The binder covers a mixed surface on a SnoaL-like domain-containing protein from Nocardioides: hydrophobic side chains from the strands, one face of a neighbouring helix, and charged loops around the edge.

Target sequence: MDDPVVAQLAAYNAHDVDGFVACYAVDAVVTSGDGRSLMTGHAEMRDAYSRLFAHHADVHADVIERLCERDWVVDHERVLTGGETTGYVVAYQVRDGVISRVVILGD

Starting nanobody (VHH): QVQLQESGGGLVQPGGSLRLSCAASGTDLSILAMGWYRQAPGKERELVASINARGETEYAESVEGRFTISRDNVKNTLYLQMNSLKPEDTAMYYCRDLLFRSWGQGTQVTVSS

Predicted structure:
Amino acid sequence: MDDPVVAQLAAYNAHDVDGFVACYAVDAVVTSGDGRSLMTGHAEMRDAYSRLFAHHADVHADVIERLCERDWVVDHERVLTGGETTGYVVAYQVRDGVISRVVILGD
Amino acid sequence: QVQLQESGGGLVQPGGSLRLSCAASGTDLSILAMGWYRQAPGKERELVASINARGETEYAESVEGRFTISRDNVKNTLYLQMNSLKPEDTAMYYCRDLLFRSWGQGTQVTVSS
């Protein structure tokens, strides 16, 4: 997988749960900026995102700006869900060709 | 569309208790990281309690030992048990999906002697 952050965005916008989850390490951890654990591993990710896509046919993420340094990618995202757009700043750590950590900032 | 609806707020004397409920339609709360926020007049919203899909909980220092977040997977309902209430707990209380950032409408808690 050449760039799992780009690949997961494409899968997200295709509402492809399997393709999305495949971009992440089996034990990937998603936290808030204060370190609170939001989601861990493929099973939790599959459950959360399959329901998001099932309930929101309009969900779509646009990356406004991307910063990269070593094994980190930080995206400023605008995500449409249910007719409304929410801004996110998301940091992704890539190890061994998959995303191993996600930090969701800007809450 | 997913909607979060809080209930259980009200007027209570210092030292009293309330239990807030958050019901969701269109989603399964057992698979989400959820939180209770509060906003007092003139203050910013603060996260007071959270619970993730694995059942791990965290509390703000100001409420630890007095508030308990829990989830009833059968009823698909999130709860906040508030004991030993103080005037400084007066606020609008909101439940929230922490990952996808959906908000409820809020329920008012007023602690007054």

Residues are numbered sequentially along each chain, without antibody conventions. All structures and effects on binding here are computed from a model's assessment of the interface, and none is measured.

## Trial 1: A33G

Binder Ala33, in CDR1, rests against target Leu38. Glycine comes out far behind the starting design in the prediction. No reliable complex emerges, suggesting that the methyl group fills useful space or steadies the backbone.

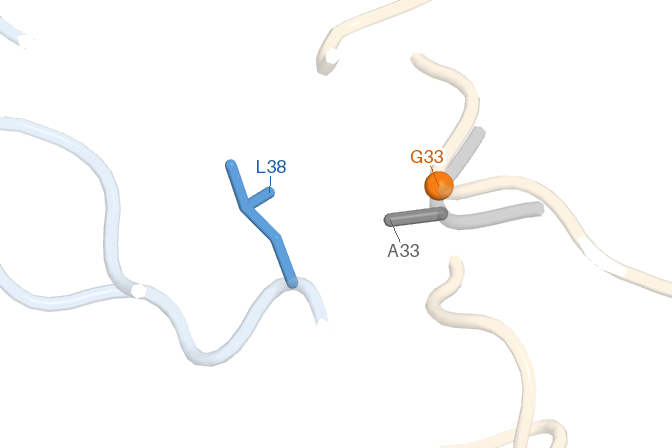
A33G near target Leu38, with the old side chain gray, the new one orange and target residues blue. Each close-up shows one of several predicted models, with close polar atoms joined by dashes; the text follows the consensus of the predictions, so the two can differ.

## Trial 2: E56N

In CDR2, binder Glu56 only grazes target Ser37. The prediction puts asparagine behind. It makes no lasting contact, and hydrogen bonds from binder Tyr37 to target Asp107 and binder Asn52 to the Ser37 backbone disappear, so the cost may be indirect.

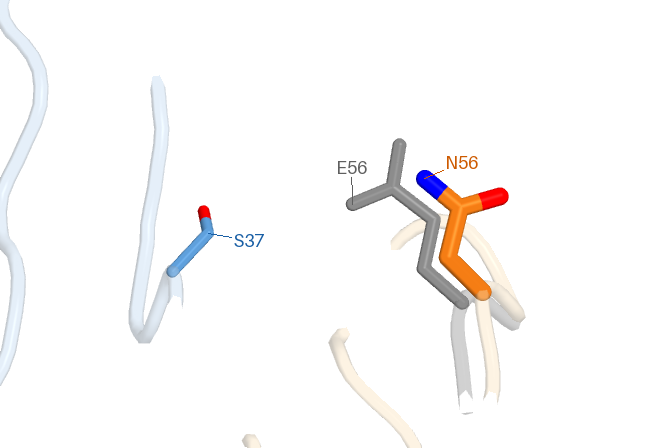
E56N beside target Ser37.

## Trial 3: G26F

The backbone of binder Gly26, in CDR1, hydrogen-bonds to target His55. Phenylalanine comes out about level and is not kept. It preserves the bond and leans on the histidine, apparently adding little.

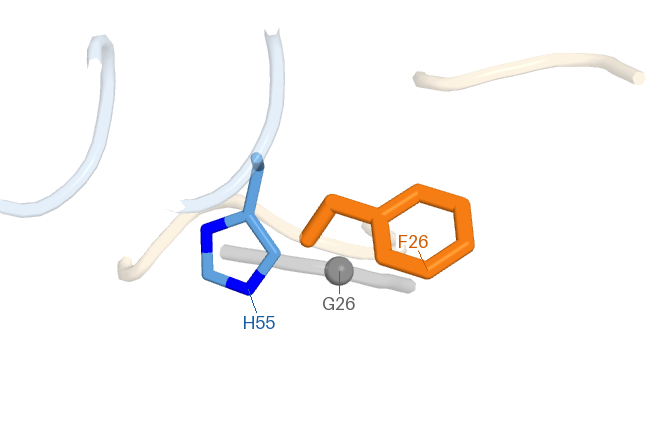
G26F with target His55.

## Trial 4: L98S

Binder Leu98, in CDR3, lies against target Leu38. Serine falls far behind, with no dependable placement of the binder. A small polar group is probably a poor partner for this hydrophobic spot.

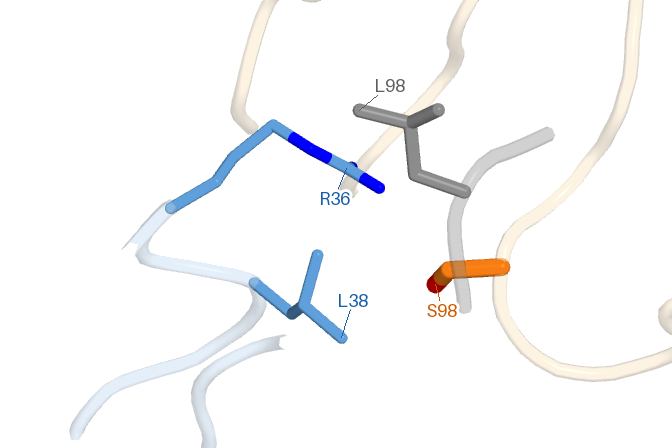
L98S near target Arg36 and Leu38.

## Trial 5: G26D/S50D/A53R

Binder Gly26 bonds to target His55, while in CDR2 Ser50 hydrogen-bonds to target Arg36 and Ala53 brushes target Glu44. Together the mutations come out behind. Asp26 touches His55, Asp50 forms a salt bridge with Arg36 and Arg53 meets Glu44. Lost hydrogen bonds at binder positions 26 and 52 may outweigh these gains, but no single mutation can be blamed.

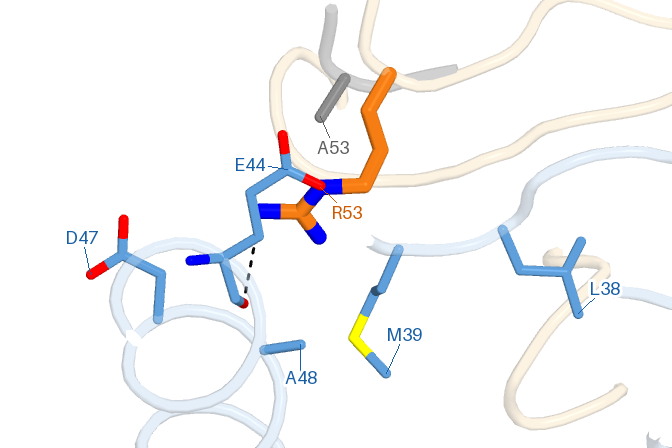
A53R among target Met39, Glu44 and Asp47.

## Trial 6: I31K/S50A/L99I

Binder Ile31 (CDR1) touches target Asp47 and Arg51, Ser50 bonds to target Arg36, and Leu99 (CDR3) meets target Met39. This combination trails in the prediction. Lys31 and Ile99 keep the same partners, but Ala50 hardly reaches Arg36 and binder Asn52 loses its bond. Looser CDR2 contact is one possible cause.

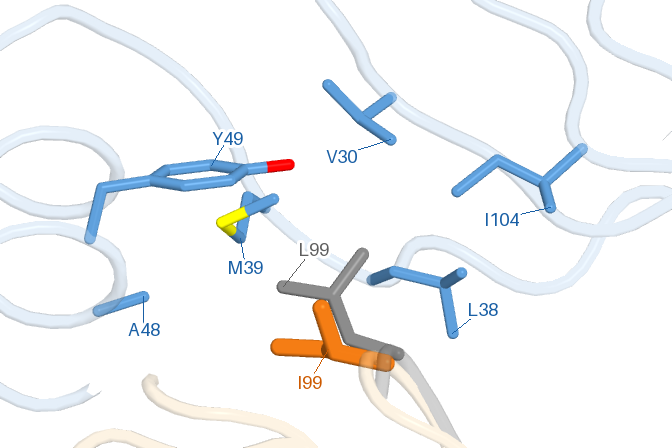
L99I near target Leu38, Met39 and Tyr49.

## Trial 7: F100M

Binder Phe100, in CDR3, sits against the target helix at Ala48, Tyr49 and Leu52, and its backbone bonds to target Tyr88. Methionine lands far behind. The binder has no convincing pose, perhaps because a flexible chain cannot replace the ring's broad surface.

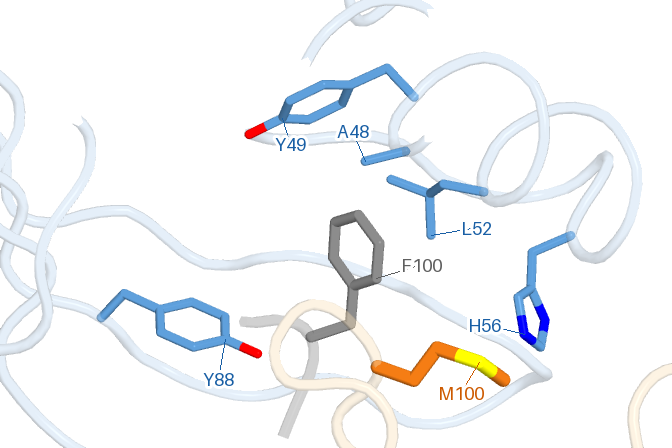
F100M with target Ala48, Tyr49, Leu52 and Tyr88.

## Trial 8: R101V

Binder Arg101, in CDR3, lies along target Tyr88 and Asp107 and hydrogen-bonds to the target backbone at Leu105 and Gly106. With valine the design drops far behind. The complex becomes uncertain, possibly because a short, branched side chain both loses those bonds and constrains the loop.

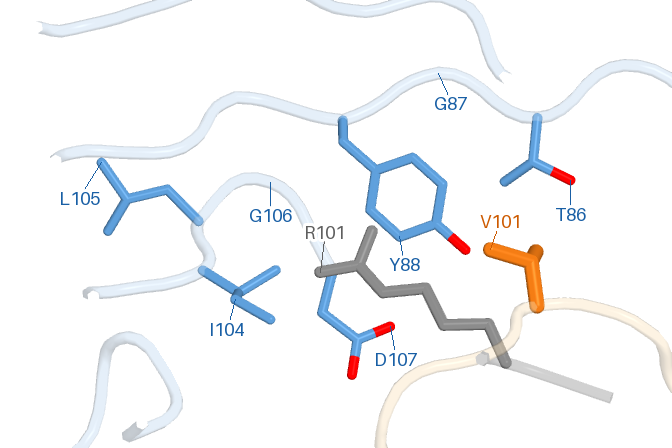
R101V laid onto the earlier design's pose, near target Tyr88 and Asp107.

## Trial 9: S50F

Binder Ser50 touches and hydrogen-bonds to target Arg36. Phenylalanine comes out ahead in the prediction, and this variant replaces the start as the best design so far. The ring contacts both Arg36 and target Leu38, and covering them probably more than repays the lost bond.

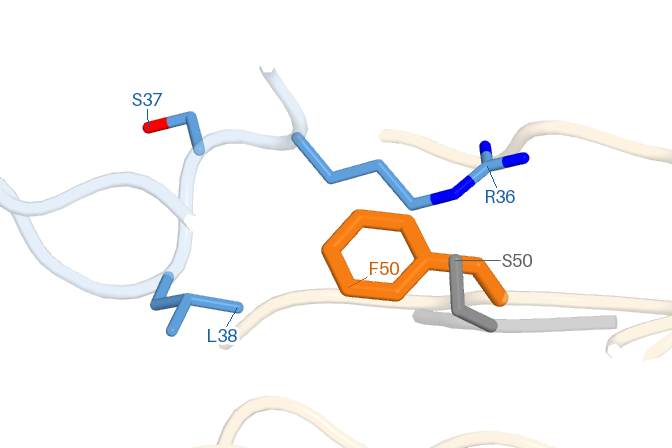
S50F with target Arg36, Ser37 and Leu38.

## Trial 10: F50S/E56D/E58D

Binder Phe50 covers target Arg36 and Leu38, Glu56 has no steady partner, and Glu58 forms a salt bridge with Arg36. The variant finishes behind the S50F design. Asp58 keeps the bridge, Asp56 stays free, and Ser50 bonds to Arg36. Losing the ring is a plausible cause, though the shortened acids may contribute.

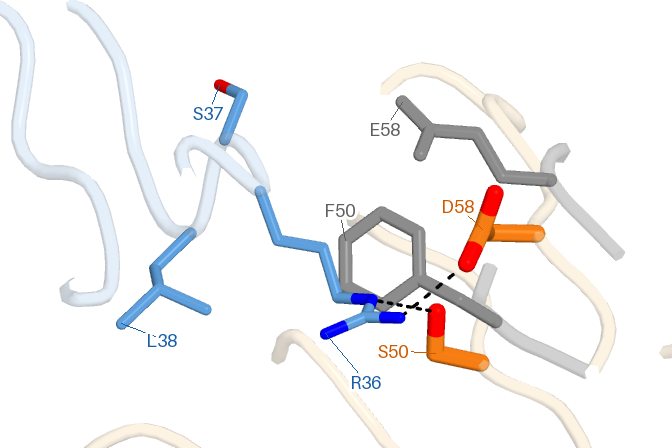
F50S/E58D near target Arg36, Ser37 and Leu38.

## Trial 11: R101G

In the best design so far, binder Arg101 contacts target Tyr88, Asp107 and the Leu105 backbone. Glycine comes out behind. It only skims Tyr88, and new contacts elsewhere, with target His56, Ala48 and Leu38, seem insufficient to compensate.

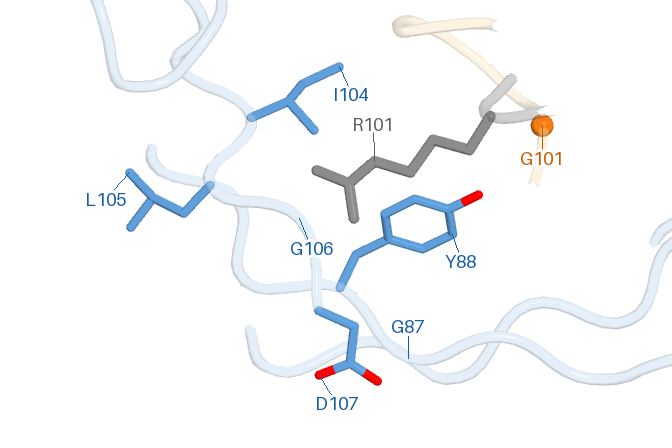
R101G near target Tyr88, Leu105 and Asp107.

## Trial 12: D28W/N52W/R101E

Binder Asp28 (CDR1) lightly touches target Arg51, Asn52 bonds to the target's Ser37 backbone, and Arg101 meets target Tyr88, Leu105 and Asp107. The prediction places this set far behind and finds no trustworthy pose. Either bulky tryptophan, or an acid near Asp107, could be responsible.

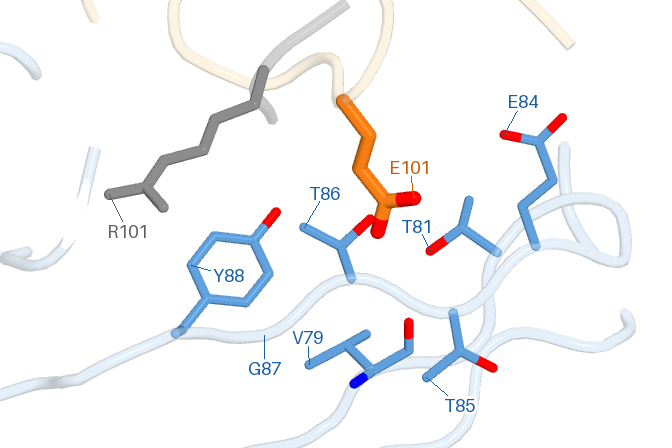
R101E laid onto the earlier design's pose, with target Thr86, Gly87 and Tyr88.

## Trial 13: L98R

Binder Leu98 makes a hydrophobic contact with target Leu38. Arginine ends up far behind. It still touches Leu38, and gains a hydrogen bond to target Ser32 and a salt bridge with target Asp34. However, its charge sits close to target Arg36 and binder Asn52 loses its bond, so repulsion may outweigh the additions.

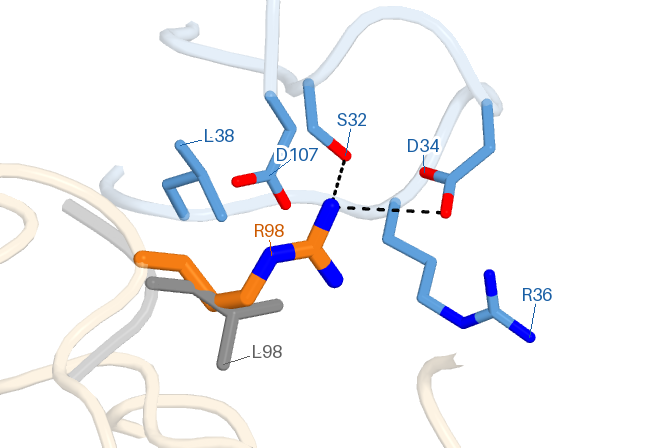
L98R among target Ser32, Asp34, Arg36 and Leu38.

## Trial 14: L99Y

Binder Leu99 rests on target Met39. Tyrosine comes out far behind, leaving the binder without a reliable position. The ring may be too large for the space between the target's strands and helix.

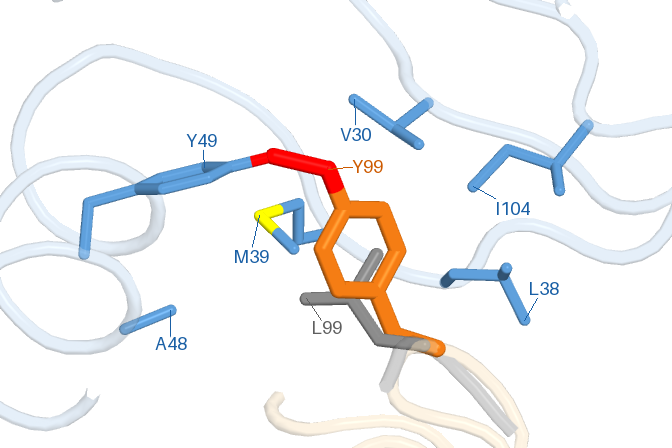
L99Y near target Met39, Ala48 and Tyr49.

## Trial 15: F100Y

This mutation adds a hydroxyl to binder Phe100, which contacts target Ala48, Tyr49 and Leu52. The design falls far behind. No credible complex is predicted, hinting that the site lacks room or a polar partner for the hydroxyl.

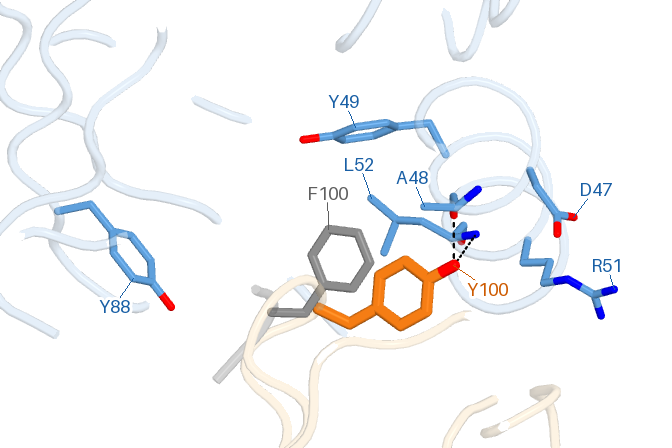
F100Y with target Ala48, Tyr49 and Leu52.

## Trial 16: L99F

Binder Leu99, the partner of target Met39, becomes phenylalanine. This variant trails by a wide margin. The ring keeps Met39 and reaches target Ala48 and Tyr49, but binder Asn52 and Arg54 lose their bonds to target Ser37, and binder Glu58 loses its packing against target Arg36. Extra bulk here probably displaces CDR2.

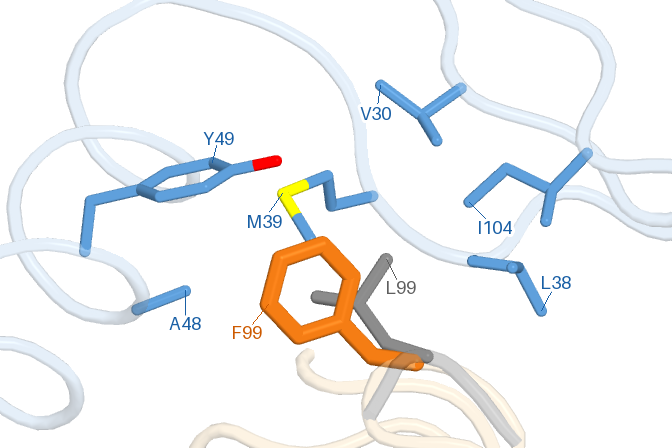
L99F among target Met39, Ala48 and Tyr49.

## Trial 17: F100I

Isoleucine replaces binder Phe100, which lies against target Ala48, Tyr49 and Leu52. The prediction leaves it far behind, with no settled pose. Hydrophobicity alone appears insufficient without the flat ring.

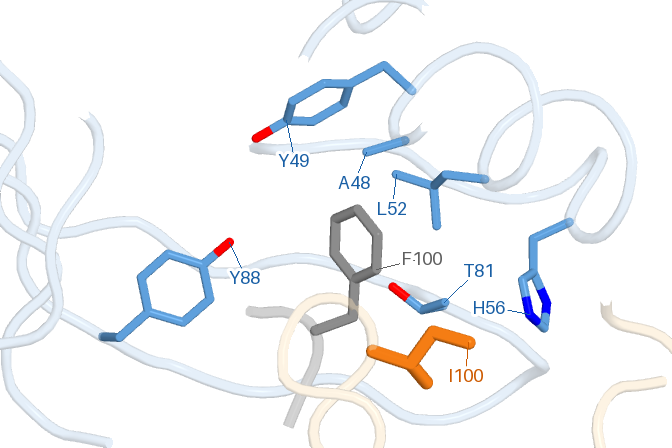
F100I near target Ala48, Tyr49, Leu52 and Tyr88.

## Trial 18: I31V/L99I/R101G

Binder Ile31 touches target Asp47 and Arg51, Leu99 touches target Met39, and Arg101 meets target Tyr88, Leu105 and Asp107. The combination comes out ahead, and all three mutations join S50F. Val31 adds target Ala48 to its partners, Ile99 keeps Met39, Gly101 grazes Tyr88, and the backbone of binder Gly26 bonds to target His56.

R101G alone falls behind with similar new contacts, so these do not explain the gain. Subtler packing at position 31 or 99 may help, but neither is isolated.

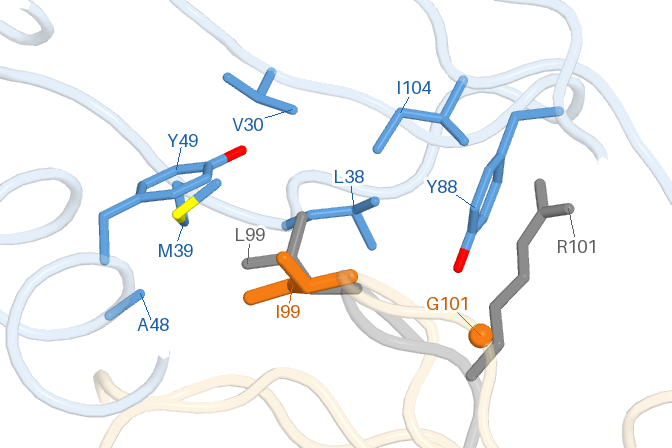
L99I/R101G near target Met39, Tyr49 and Tyr88.

## Trial 19: G26R

Binder Gly26 now bonds through its backbone to target His56. Arginine moves ahead of the best design so far and is kept. It retains that bond and adds one to the backbone of target His55. A long hydrogen-bond donor may suit this helix end better than packing alone.

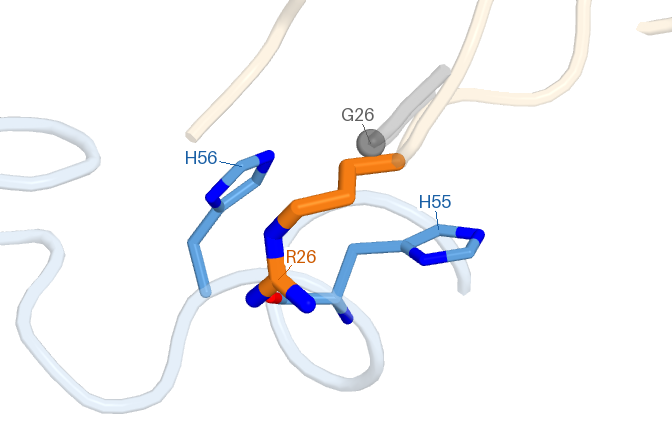
G26R with target His55 and His56.

## The overall best design

The best design carries G26R/I31V/S50F/L99I/R101G. It comes out far ahead of the start in the prediction, with a confidently modelled interface.

Final sequence: QVQLQESGGGLVQPGGSLRLSCAASRTDLSVLAMGWYRQAPGKERELVAFINARGETEYAESVEGRFTISRDNVKNTLYLQMNSLKPEDTAMYYCRDLIFGSWGQGTQVTVSS

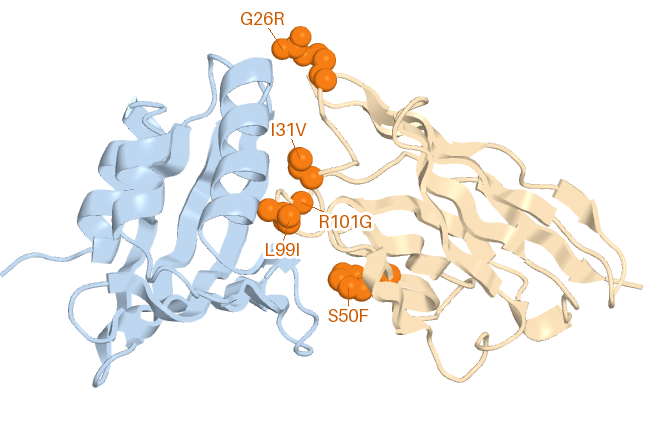
The final complex, with the target pale blue, the binder pale orange and side chains that differ from the start as orange spheres.

## What this target wants

The predictions favor a closely fitted hydrophobic centre: binder Ala33 and Leu98 on target Leu38, leucine or isoleucine at 99 on target Met39, and Phe100 against the target helix. Binder Phe50 extends this patch over target Arg36.

Around it, they favor polar pairing, including binder Arg26 at target His55 and His56. The final model also has salt bridges from binder Asp28, Arg54, Glu58 and Arg96 to target Arg51, Glu44, Arg36 and Asp107 respectively, though none is tested alone.

On the binder, the predictions argue against glycine at 33, asparagine at 56, serine or arginine at 98, aromatic rings at 99, and even close substitutes for Phe100. At 101 they disfavor valine, and glycine comes out ahead only alongside I31V/L99I.